# Editing an antibody Fv against a thioredoxin-like protein

The target was a thioredoxin-like fold domain-containing protein from Gammaproteobacteria.

Target sequence: MQVQLLVTHTDFCIHNLERELDNVGIQYQIDYIEDNPKQVNAYHIRHSPNIFIQGKLIFRYQPSPAELKILLEKESLYQG

Starting design, numbered sequentially along each chain: VH: QVQLQESGAELVRPGASVKLSCKASGYTFTDNAMNWVKQRPGQGLEWIGNIILLLDITNYNQKFKDKATLTVDKSSNTAYIQLSSPTSEDSAVYYCTRPYPGKGYWGQGTTLTVSA VL: DIQLTQSPALMSASPGEKVTMTCSASSSIHRVYWYQQKPRSSPKPWIYLTSNLASGVPARFSGSGSGTSYSLTISSMEAEDAATYYCQQFNSYPYTFGGGTKLELK

Here is the predicted structure of the unmutated complex.
Amino acid sequence: MQVQLLVTHTDFCIHNLERELDNVGIQYQIDYIEDNPKQVNAYHIRHSPNIFIQGKLIFRYQPSPAELKILLEKESLYQG
Amino acid sequence: QVQLQESGAELVRPGASVKLSCKASGYTFTDNAMNWVKQRPGQGLEWIGNIILLLDITNYNQKFKDKATLTVDKSSNTAYIQLSSPTSEDSAVYYCTRPYPGKGYWGQGTTLTVSA
Amino acid sequence: DIQLTQSPALMSASPGEKVTMTCSASSSIHRVYWYQQKPRSSPKPWIYLTSNLASGVPARFSGSGSGTSYSLTISSMEAEDAATYYCQQFNSYPYTFGGGTKLELK
Repeated sequence: MQVQLLVTHTDFCIHNLERELDNVGIQYQIDYIEDNPKQVNAYHIRHSPNIFIQGKLIFRYQPSPAELKILLEKESLYQG
Repeated sequence: QVQLQESGAELVRPGASVKLSCKASGYTFTDNAMNWVKQRPGQGLEWIGNIILLLDITNYNQKFKDKATLTVDKSSNTAYIQLSSPTSEDSAVYYCTRPYPGKGYWGQGTTLTVSA
Repeated sequence: DIQLTQSPALMSASPGEKVTMTCSASSSIHRVYWYQQKPRSSPKPWIYLTSNLASGVPARFSGSGSGTSYSLTISSMEAEDAATYYCQQFNSYPYTFGGGTKLELK
């Protein structure tokens, strides 16, 4: 499962999201809004964090732990 | 209160398969990955693998792929590690752990001794 | 595999001394976790996400770093701080540990 966190360098709350992903055991990539103008423009990114799963923008905000787990489980079913 | 209770110390002959257990309590068992870590006497820590319980995915360190088999019994909140064809190099303390930290939890460790 | 190299492998410090130990990654990572281990005990979570103290960890500890270079610092050594400290990365499988830094009371 491919997970990308697209965030600003100044996002102070990202560690909660990192903690939840590490706890579940999910690998993820951190990319910065400041360094990715094409993706920012293509998806009309205006805030941080943004969570892409399998290349699809799923959250434009910090999800709750419950929201995150439900969606990770759903996306896993598509992979089989 | 989260607790990881591991099985007791084992002494086995070389080649005799062994299965160690880790019983979890105090949290929803499927919400967190269960990890296994090996520590040989006087040596550092090695990550063996984990089970992502939310997704039913098992991941192995390639070094241990042919040595260790990780399983769970969700009805008893128990994780297992089975070691095939043990040698003296498998003599170690085996920890189960929820790797997440802040409130991360490690079992007390199970000492495995493989006799000469 | 991402290798973590801890330096020094062994060090001593007197009470009140500042202690700094390092964890170097073979490729860029986003965070490290630190554990304290005393003899005949399981490792204890100590620092998570590079710089956050685990519950019950004294304020004299701090962590820092980014990319390939991370450190754990004790501002003023205390006798109870004598232990082995391990770093771990969660950037990619396998979730490797460093070889450890053994800190002894001088």

Every structure and effect on binding described here was computed rather than measured.

## Round 1: heavy-chain Leu55Gln, light-chain Tyr33Val

Leu55, in CDR-H2, rested against target Glu73 and Ser76, while Tyr33, in CDR-L1, hydrogen-bonded to target Asp22. The predicted effect of replacing both was strongly negative. No reliable binding arrangement emerged, perhaps partly because valine cannot supply that hydrogen bond.

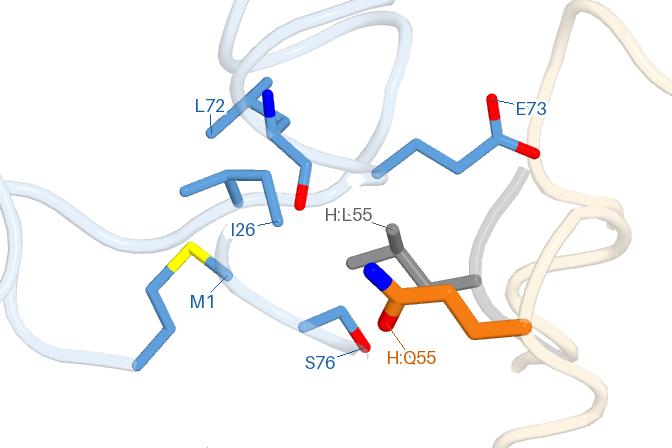
Heavy-chain Leu55Gln overlaid on the earlier pose near target Leu72, Glu73 and Ser76, with the old side chain gray, the new orange and target residues blue. Only one of the repeated predictions is pictured each time, with dashes for its possible hydrogen bonds; the text counts only contacts that most of the models share.

## Round 2: heavy-chain Ile52Tyr, light-chain Leu49Asn

Ile52, in CDR-H2, covered target Val24 and Gly25; Leu49, in CDR-L2, lay against target His15, Glu18 and Arg19. These edits had a large negative predicted effect. The complex became uncertain, possibly because both aliphatic contacts were disturbed.

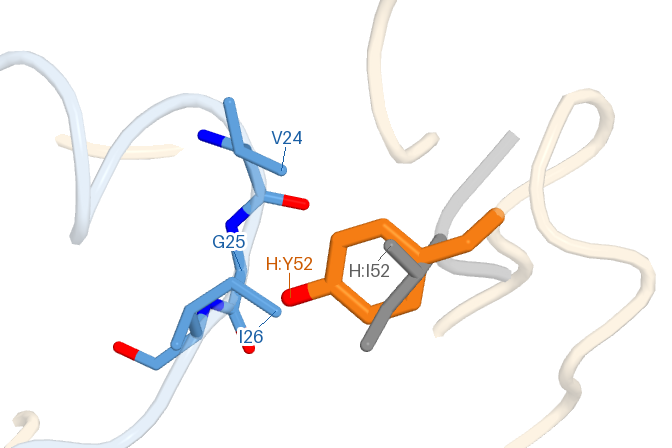
Heavy-chain Ile52Tyr overlaid on the earlier pose beside target Val24, Gly25 and Ile26.

## Round 3: light-chain Arg31Lys and Tyr33Asn

These CDR-L1 residues both engaged target Asp22, Arg31 by a salt bridge and Tyr33 by a hydrogen bond. Arg31 also touched and hydrogen-bonded to target Tyr28. The predicted effect was negative, and placement was unreliable. The shorter replacements may have lacked the necessary reach.

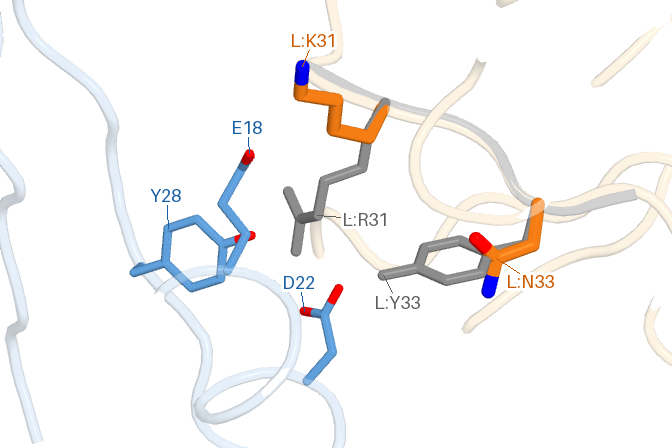
Light-chain Arg31Lys and Tyr33Asn overlaid on the earlier pose near target Glu18, Asp22 and Tyr28.

## Round 4: heavy-chain Gly104Asp, light-chain Phe90Tyr

Gly104, in CDR-H3, had no consistent target contact, whereas Phe90, in CDR-L3, leaned on target Asp22. The pair was negative in its predicted effect. Without a dependable model, the cause remained unclear.

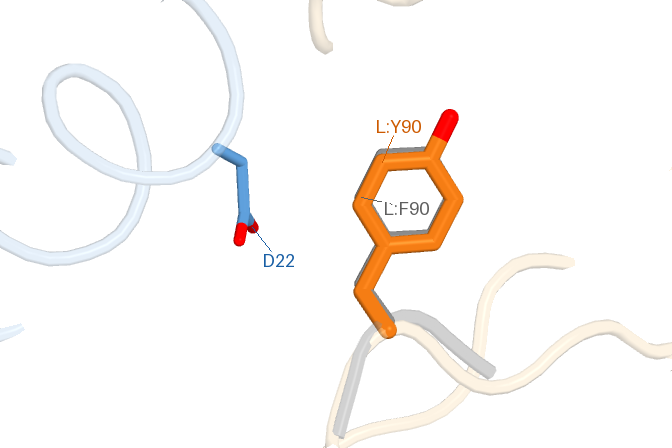
Light-chain Phe90Tyr beside target Asp22.

## Round 5: heavy-chain Ile52Ser and Tyr100Gln

Ile52 sat against target Val24 and Gly25, and Tyr100, in CDR-H3, against target Arg19 and Asn23. Substituting both gave a negative predicted effect and no settled orientation. Smaller polar side chains probably buried less surface.

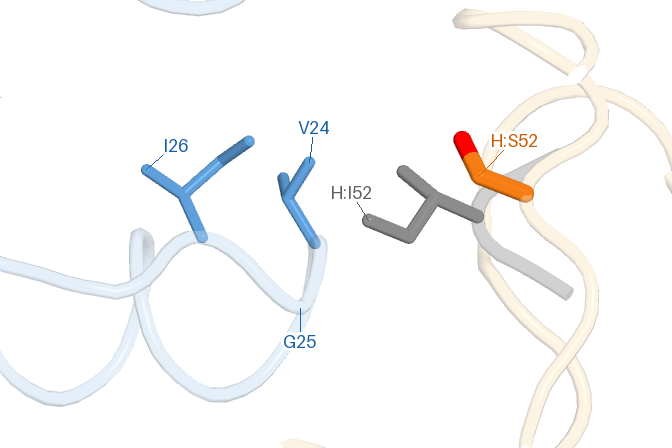
Heavy-chain Ile52Ser overlaid on the earlier pose near target Val24, Gly25 and Ile26.

## Round 6: light-chain Arg31Gln

This edit removed the arginine linking target Asp22 and Tyr28. Its predicted effect was negative, leaving the Fv's position in doubt. Neutral glutamine cannot form a salt bridge, suggesting that charge mattered here.

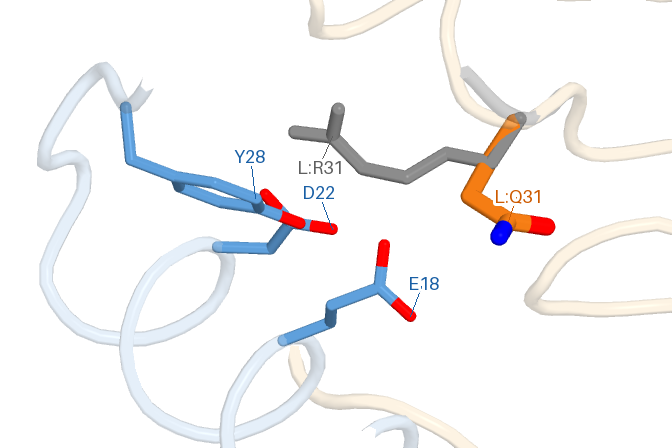
Light-chain Arg31Gln overlaid on the earlier pose near target Glu18, Asp22 and Tyr28.

## Round 7: heavy-chain Pro101Trp, light-chain Tyr93Val

Pro101, in CDR-H3, made no lasting target contact. Tyr93, in CDR-L3, touched target Gln27 and hydrogen-bonded to the backbone of target Gly25. The predicted effect was positive, and this replaced the starting Fv as the best design so far.

Trp101 lay against target Arg19, while Val93 touched Gln27 and bonded to it through its own backbone. Light-chain Arg31 left Asp22 and Tyr28 for a salt bridge with target Glu18. Tryptophan's broad ring suits packing against arginine, although neither edit was tested alone.

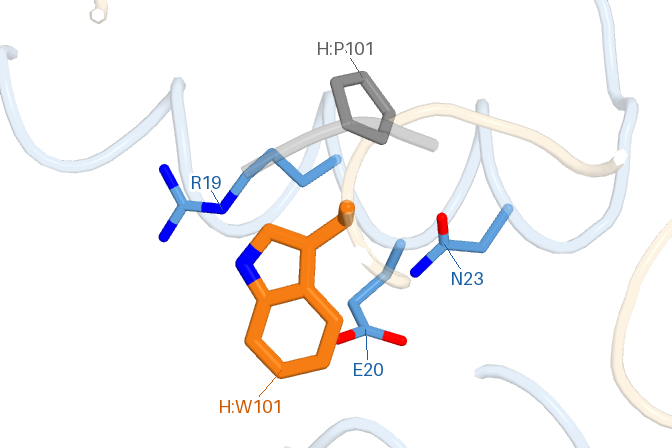
Heavy-chain Pro101Trp near target Arg19, Glu20 and Asn23.

## Round 8: light-chain Asn91Leu

Asn91, in CDR-L3, only grazed target Gln27. With leucine, the predicted effect was neutral, and the edit was dropped. Leu91 hydrogen-bonded to Gln27 through its backbone, so its side chain probably added little.

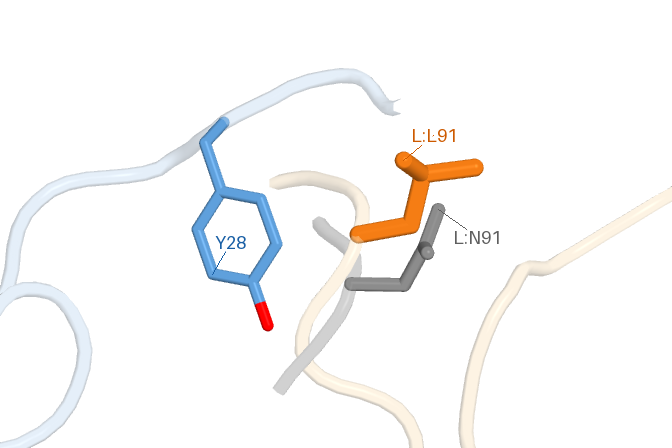
Light-chain Asn91Leu near target Tyr28.

## Round 9: heavy-chain Leu55Ile and Trp101Phe

Leu55 now contacted target Leu72 and Glu73, and Trp101 met target Arg19. The predicted effect was negligible, and neither edit was kept. Ile55 touched target Ile26 and Ser76 instead, while Phe101 scarcely reached Arg19. Both positions apparently tolerated a similar hydrophobic residue.

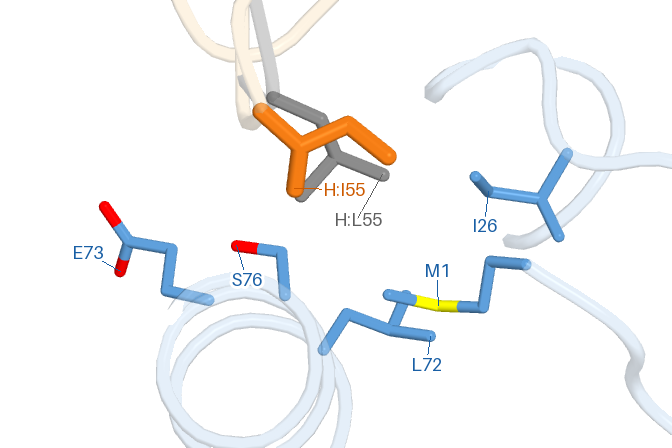
Heavy-chain Leu55Ile among target Met1, Ile26, Leu72, Glu73 and Ser76.

## Round 10: heavy-chain Ala33Gln

Ala33, in CDR-H1, shared a backbone-to-backbone hydrogen bond with target Asn23. Glutamine had a positive predicted effect, giving a new best design so far.

Gln33 preserved that bond, added another to the backbone of target Asp22, and packed against target Val24 and Gly25. Its long amide side chain probably reached backbone that alanine could not, outweighing the lost contacts of heavy-chain Ile52 with target Ile26 and heavy-chain Pro99 with Asn23.

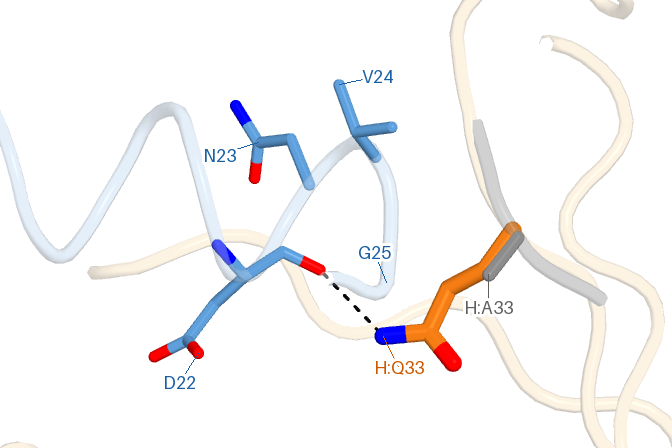
Heavy-chain Ala33Gln beside target Asp22, Asn23, Val24 and Gly25.

## Round 11: heavy-chain Ile52Ser and Trp101Asn

Ile52 still covered target Val24 and Gly25. Trp101 now touched target Arg19 and Asp22, hydrogen-bonding to the latter. The predicted effect was sharply negative, with no trustworthy complex. Shrinking both side chains may have removed too much packing.

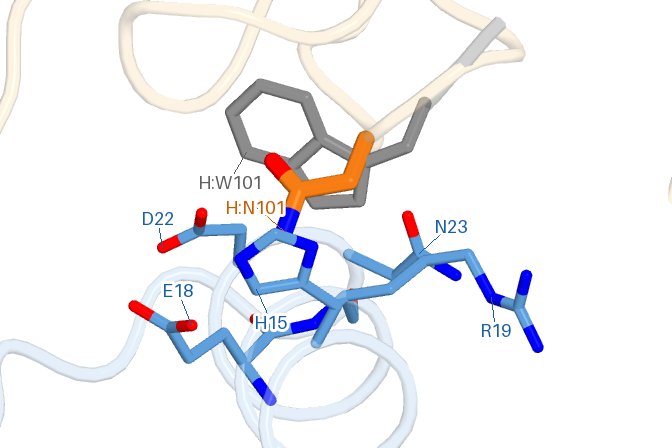
Heavy-chain Trp101Asn overlaid on the earlier pose near target Arg19, Asp22 and Asn23.

## Round 12: heavy-chain Asp31Asn and Ile52Ser

Asp31, in CDR-H1, formed a salt bridge with target Lys69, while Ile52 met target Val24 and Gly25. A large negative predicted effect followed, and the arrangement was unresolved. Losing the charge, the packing or both could have been responsible.

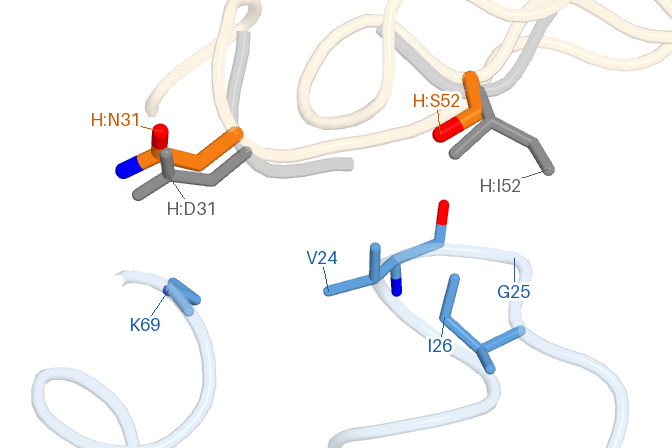
Heavy-chain Asp31Asn and Ile52Ser overlaid on the earlier pose near target Val24, Gly25 and Lys69.

## Round 13: light-chain Phe90Leu and Asn91Gly

Both CDR-L3 residues merely brushed target Gln27. Their replacement had a positive predicted effect and became the best design so far. Leu90 lightly touched target Asp22 and Gln27, and Gly91 stayed marginal to Gln27. These contacts did not explain the gain, though smaller residues may have let the loop settle.

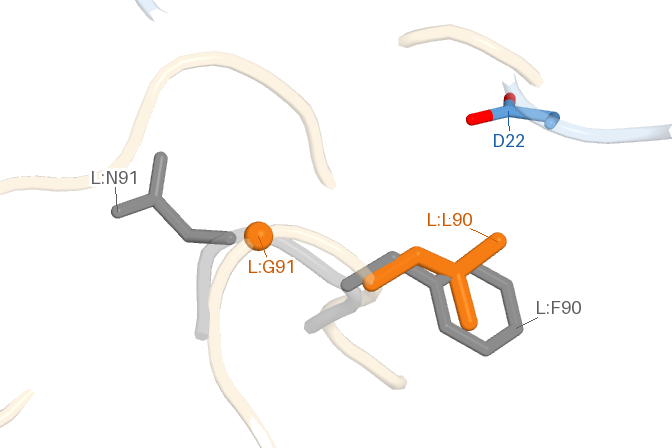
Light-chain Phe90Leu and Asn91Gly near target Asp22.

## Round 14: heavy-chain Tyr100Asp

By now Tyr100 had no persistent target contact. For aspartate, the predicted effect was negative. Asp100 gained a salt bridge with target Arg19 and a hydrogen bond to target Asn23, but heavy-chain Trp101 took over target His15 and Glu18 from light-chain Leu49. That rearrangement, or desolvating the charge, may have outweighed the new bonds.

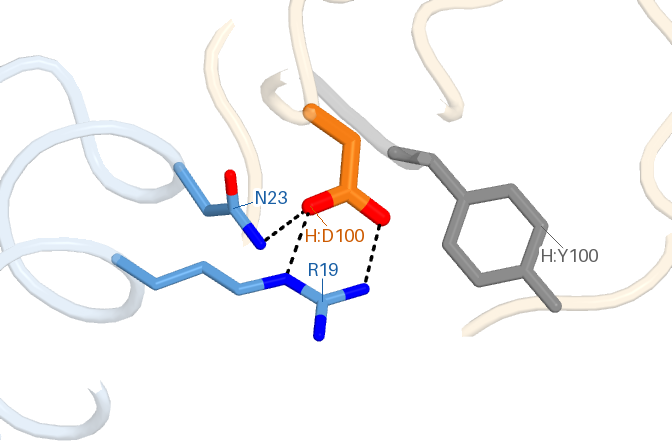
Heavy-chain Tyr100Asp beside target Arg19 and Asn23.

## Round 15: heavy-chain Thr58Ile and Tyr100Asp

Neither Thr58, in CDR-H2, nor Tyr100 consistently touched the target. The predicted effect of this pair was negative. Ile58 made no regular contact, Asp100 again bonded to target Arg19 and Asn23, and light-chain His30 lost contacts with target Gln29 and Ile30. Aspartate was the likelier cause, given its result alone.

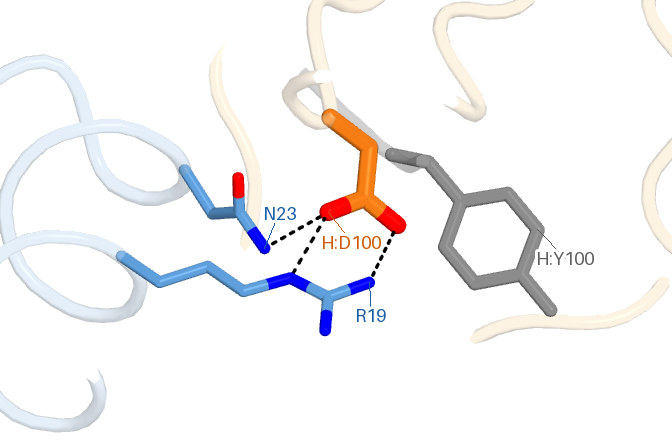
Heavy-chain Tyr100Asp near target Arg19 and Asn23.

## Round 16: heavy-chain Pro99Asn, light-chain Ser92Thr

Pro99, in CDR-H3, pressed against target Asp22; Ser92, in CDR-L3, skimmed target Gln27. The predicted effect was strongly negative. Asn99 only grazed target Asp22 and Asn23, and Thr92 remained peripheral. Light-chain Arg31 returned from target Glu18 to Asp22 and Tyr28. Losing proline's rigidity may have loosened CDR-H3, although the edits were not separated.

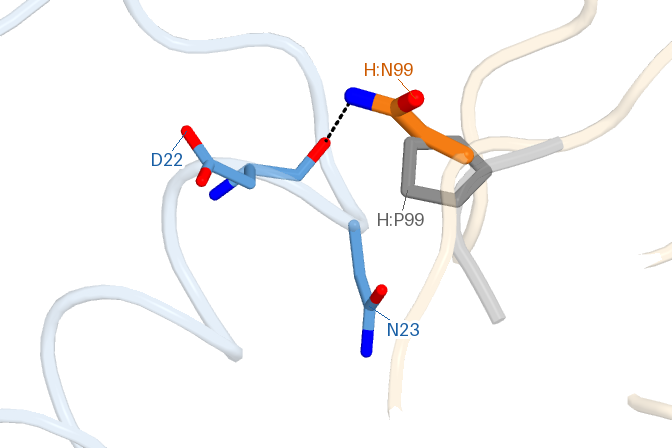
Heavy-chain Pro99Asn beside target Asp22 and Asn23.

## The final design

The best design overall came from round 13 and was predicted to bind far better than the start, with a confidently modelled interface. It carried heavy-chain Ala33Gln and Pro101Trp, and light-chain Phe90Leu, Asn91Gly and Tyr93Val.

Final sequence: VH: QVQLQESGAELVRPGASVKLSCKASGYTFTDNQMNWVKQRPGQGLEWIGNIILLLDITNYNQKFKDKATLTVDKSSNTAYIQLSSPTSEDSAVYYCTRPYWGKGYWGQGTTLTVSA VL: DIQLTQSPALMSASPGEKVTMTCSASSSIHRVYWYQQKPRSSPKPWIYLTSNLASGVPARFSGSGSGTSYSLTISSMEAEDAATYYCQQLGSVPYTFGGGTKLELK

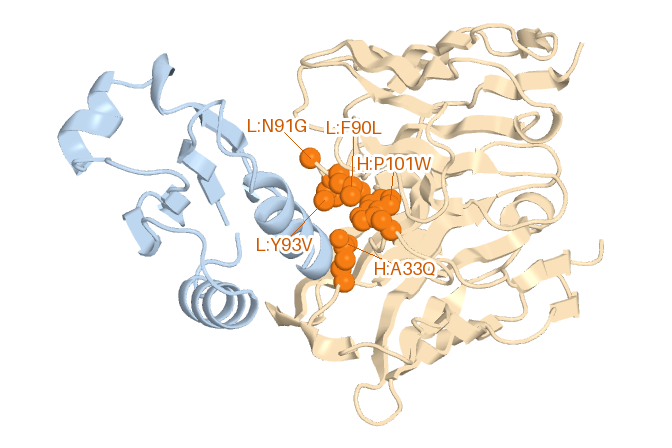
The final complex, with the target pale blue, the binder pale orange and changed side chains as orange spheres.

## What the predictions favor

The predictions favor a long amide at heavy-chain 33, bonding to the target backbone at Asp22 and Asn23. Around it, they favor aliphatic residues at heavy-chain 52, 54 and 55, covering target Val24, Gly25, Lys69, Glu73 and Ser76. Heavy-chain Asp31 pairs with target Lys69, and heavy-chain Pro99 supports target Asp22.

On the light chain, the modelled interface uses Arg31 for target Glu18, Tyr33 for Asp22, Leu49 for His15 and Glu18, Tyr95 for Gly25 and Gln27, and His30 for Gln29 and Ile30. Smaller residues at light-chain 90, 91 and 93 and an aromatic at heavy-chain 101 were favored in combinations, although none was a firm contact in the final model.

The clearest edits to avoid, each tested alone, are light-chain Arg31Gln and heavy-chain Tyr100Asp, the latter despite its added salt bridge. Paired edits also caution against replacing heavy-chain Ile52 or Pro99, or light-chain Tyr33.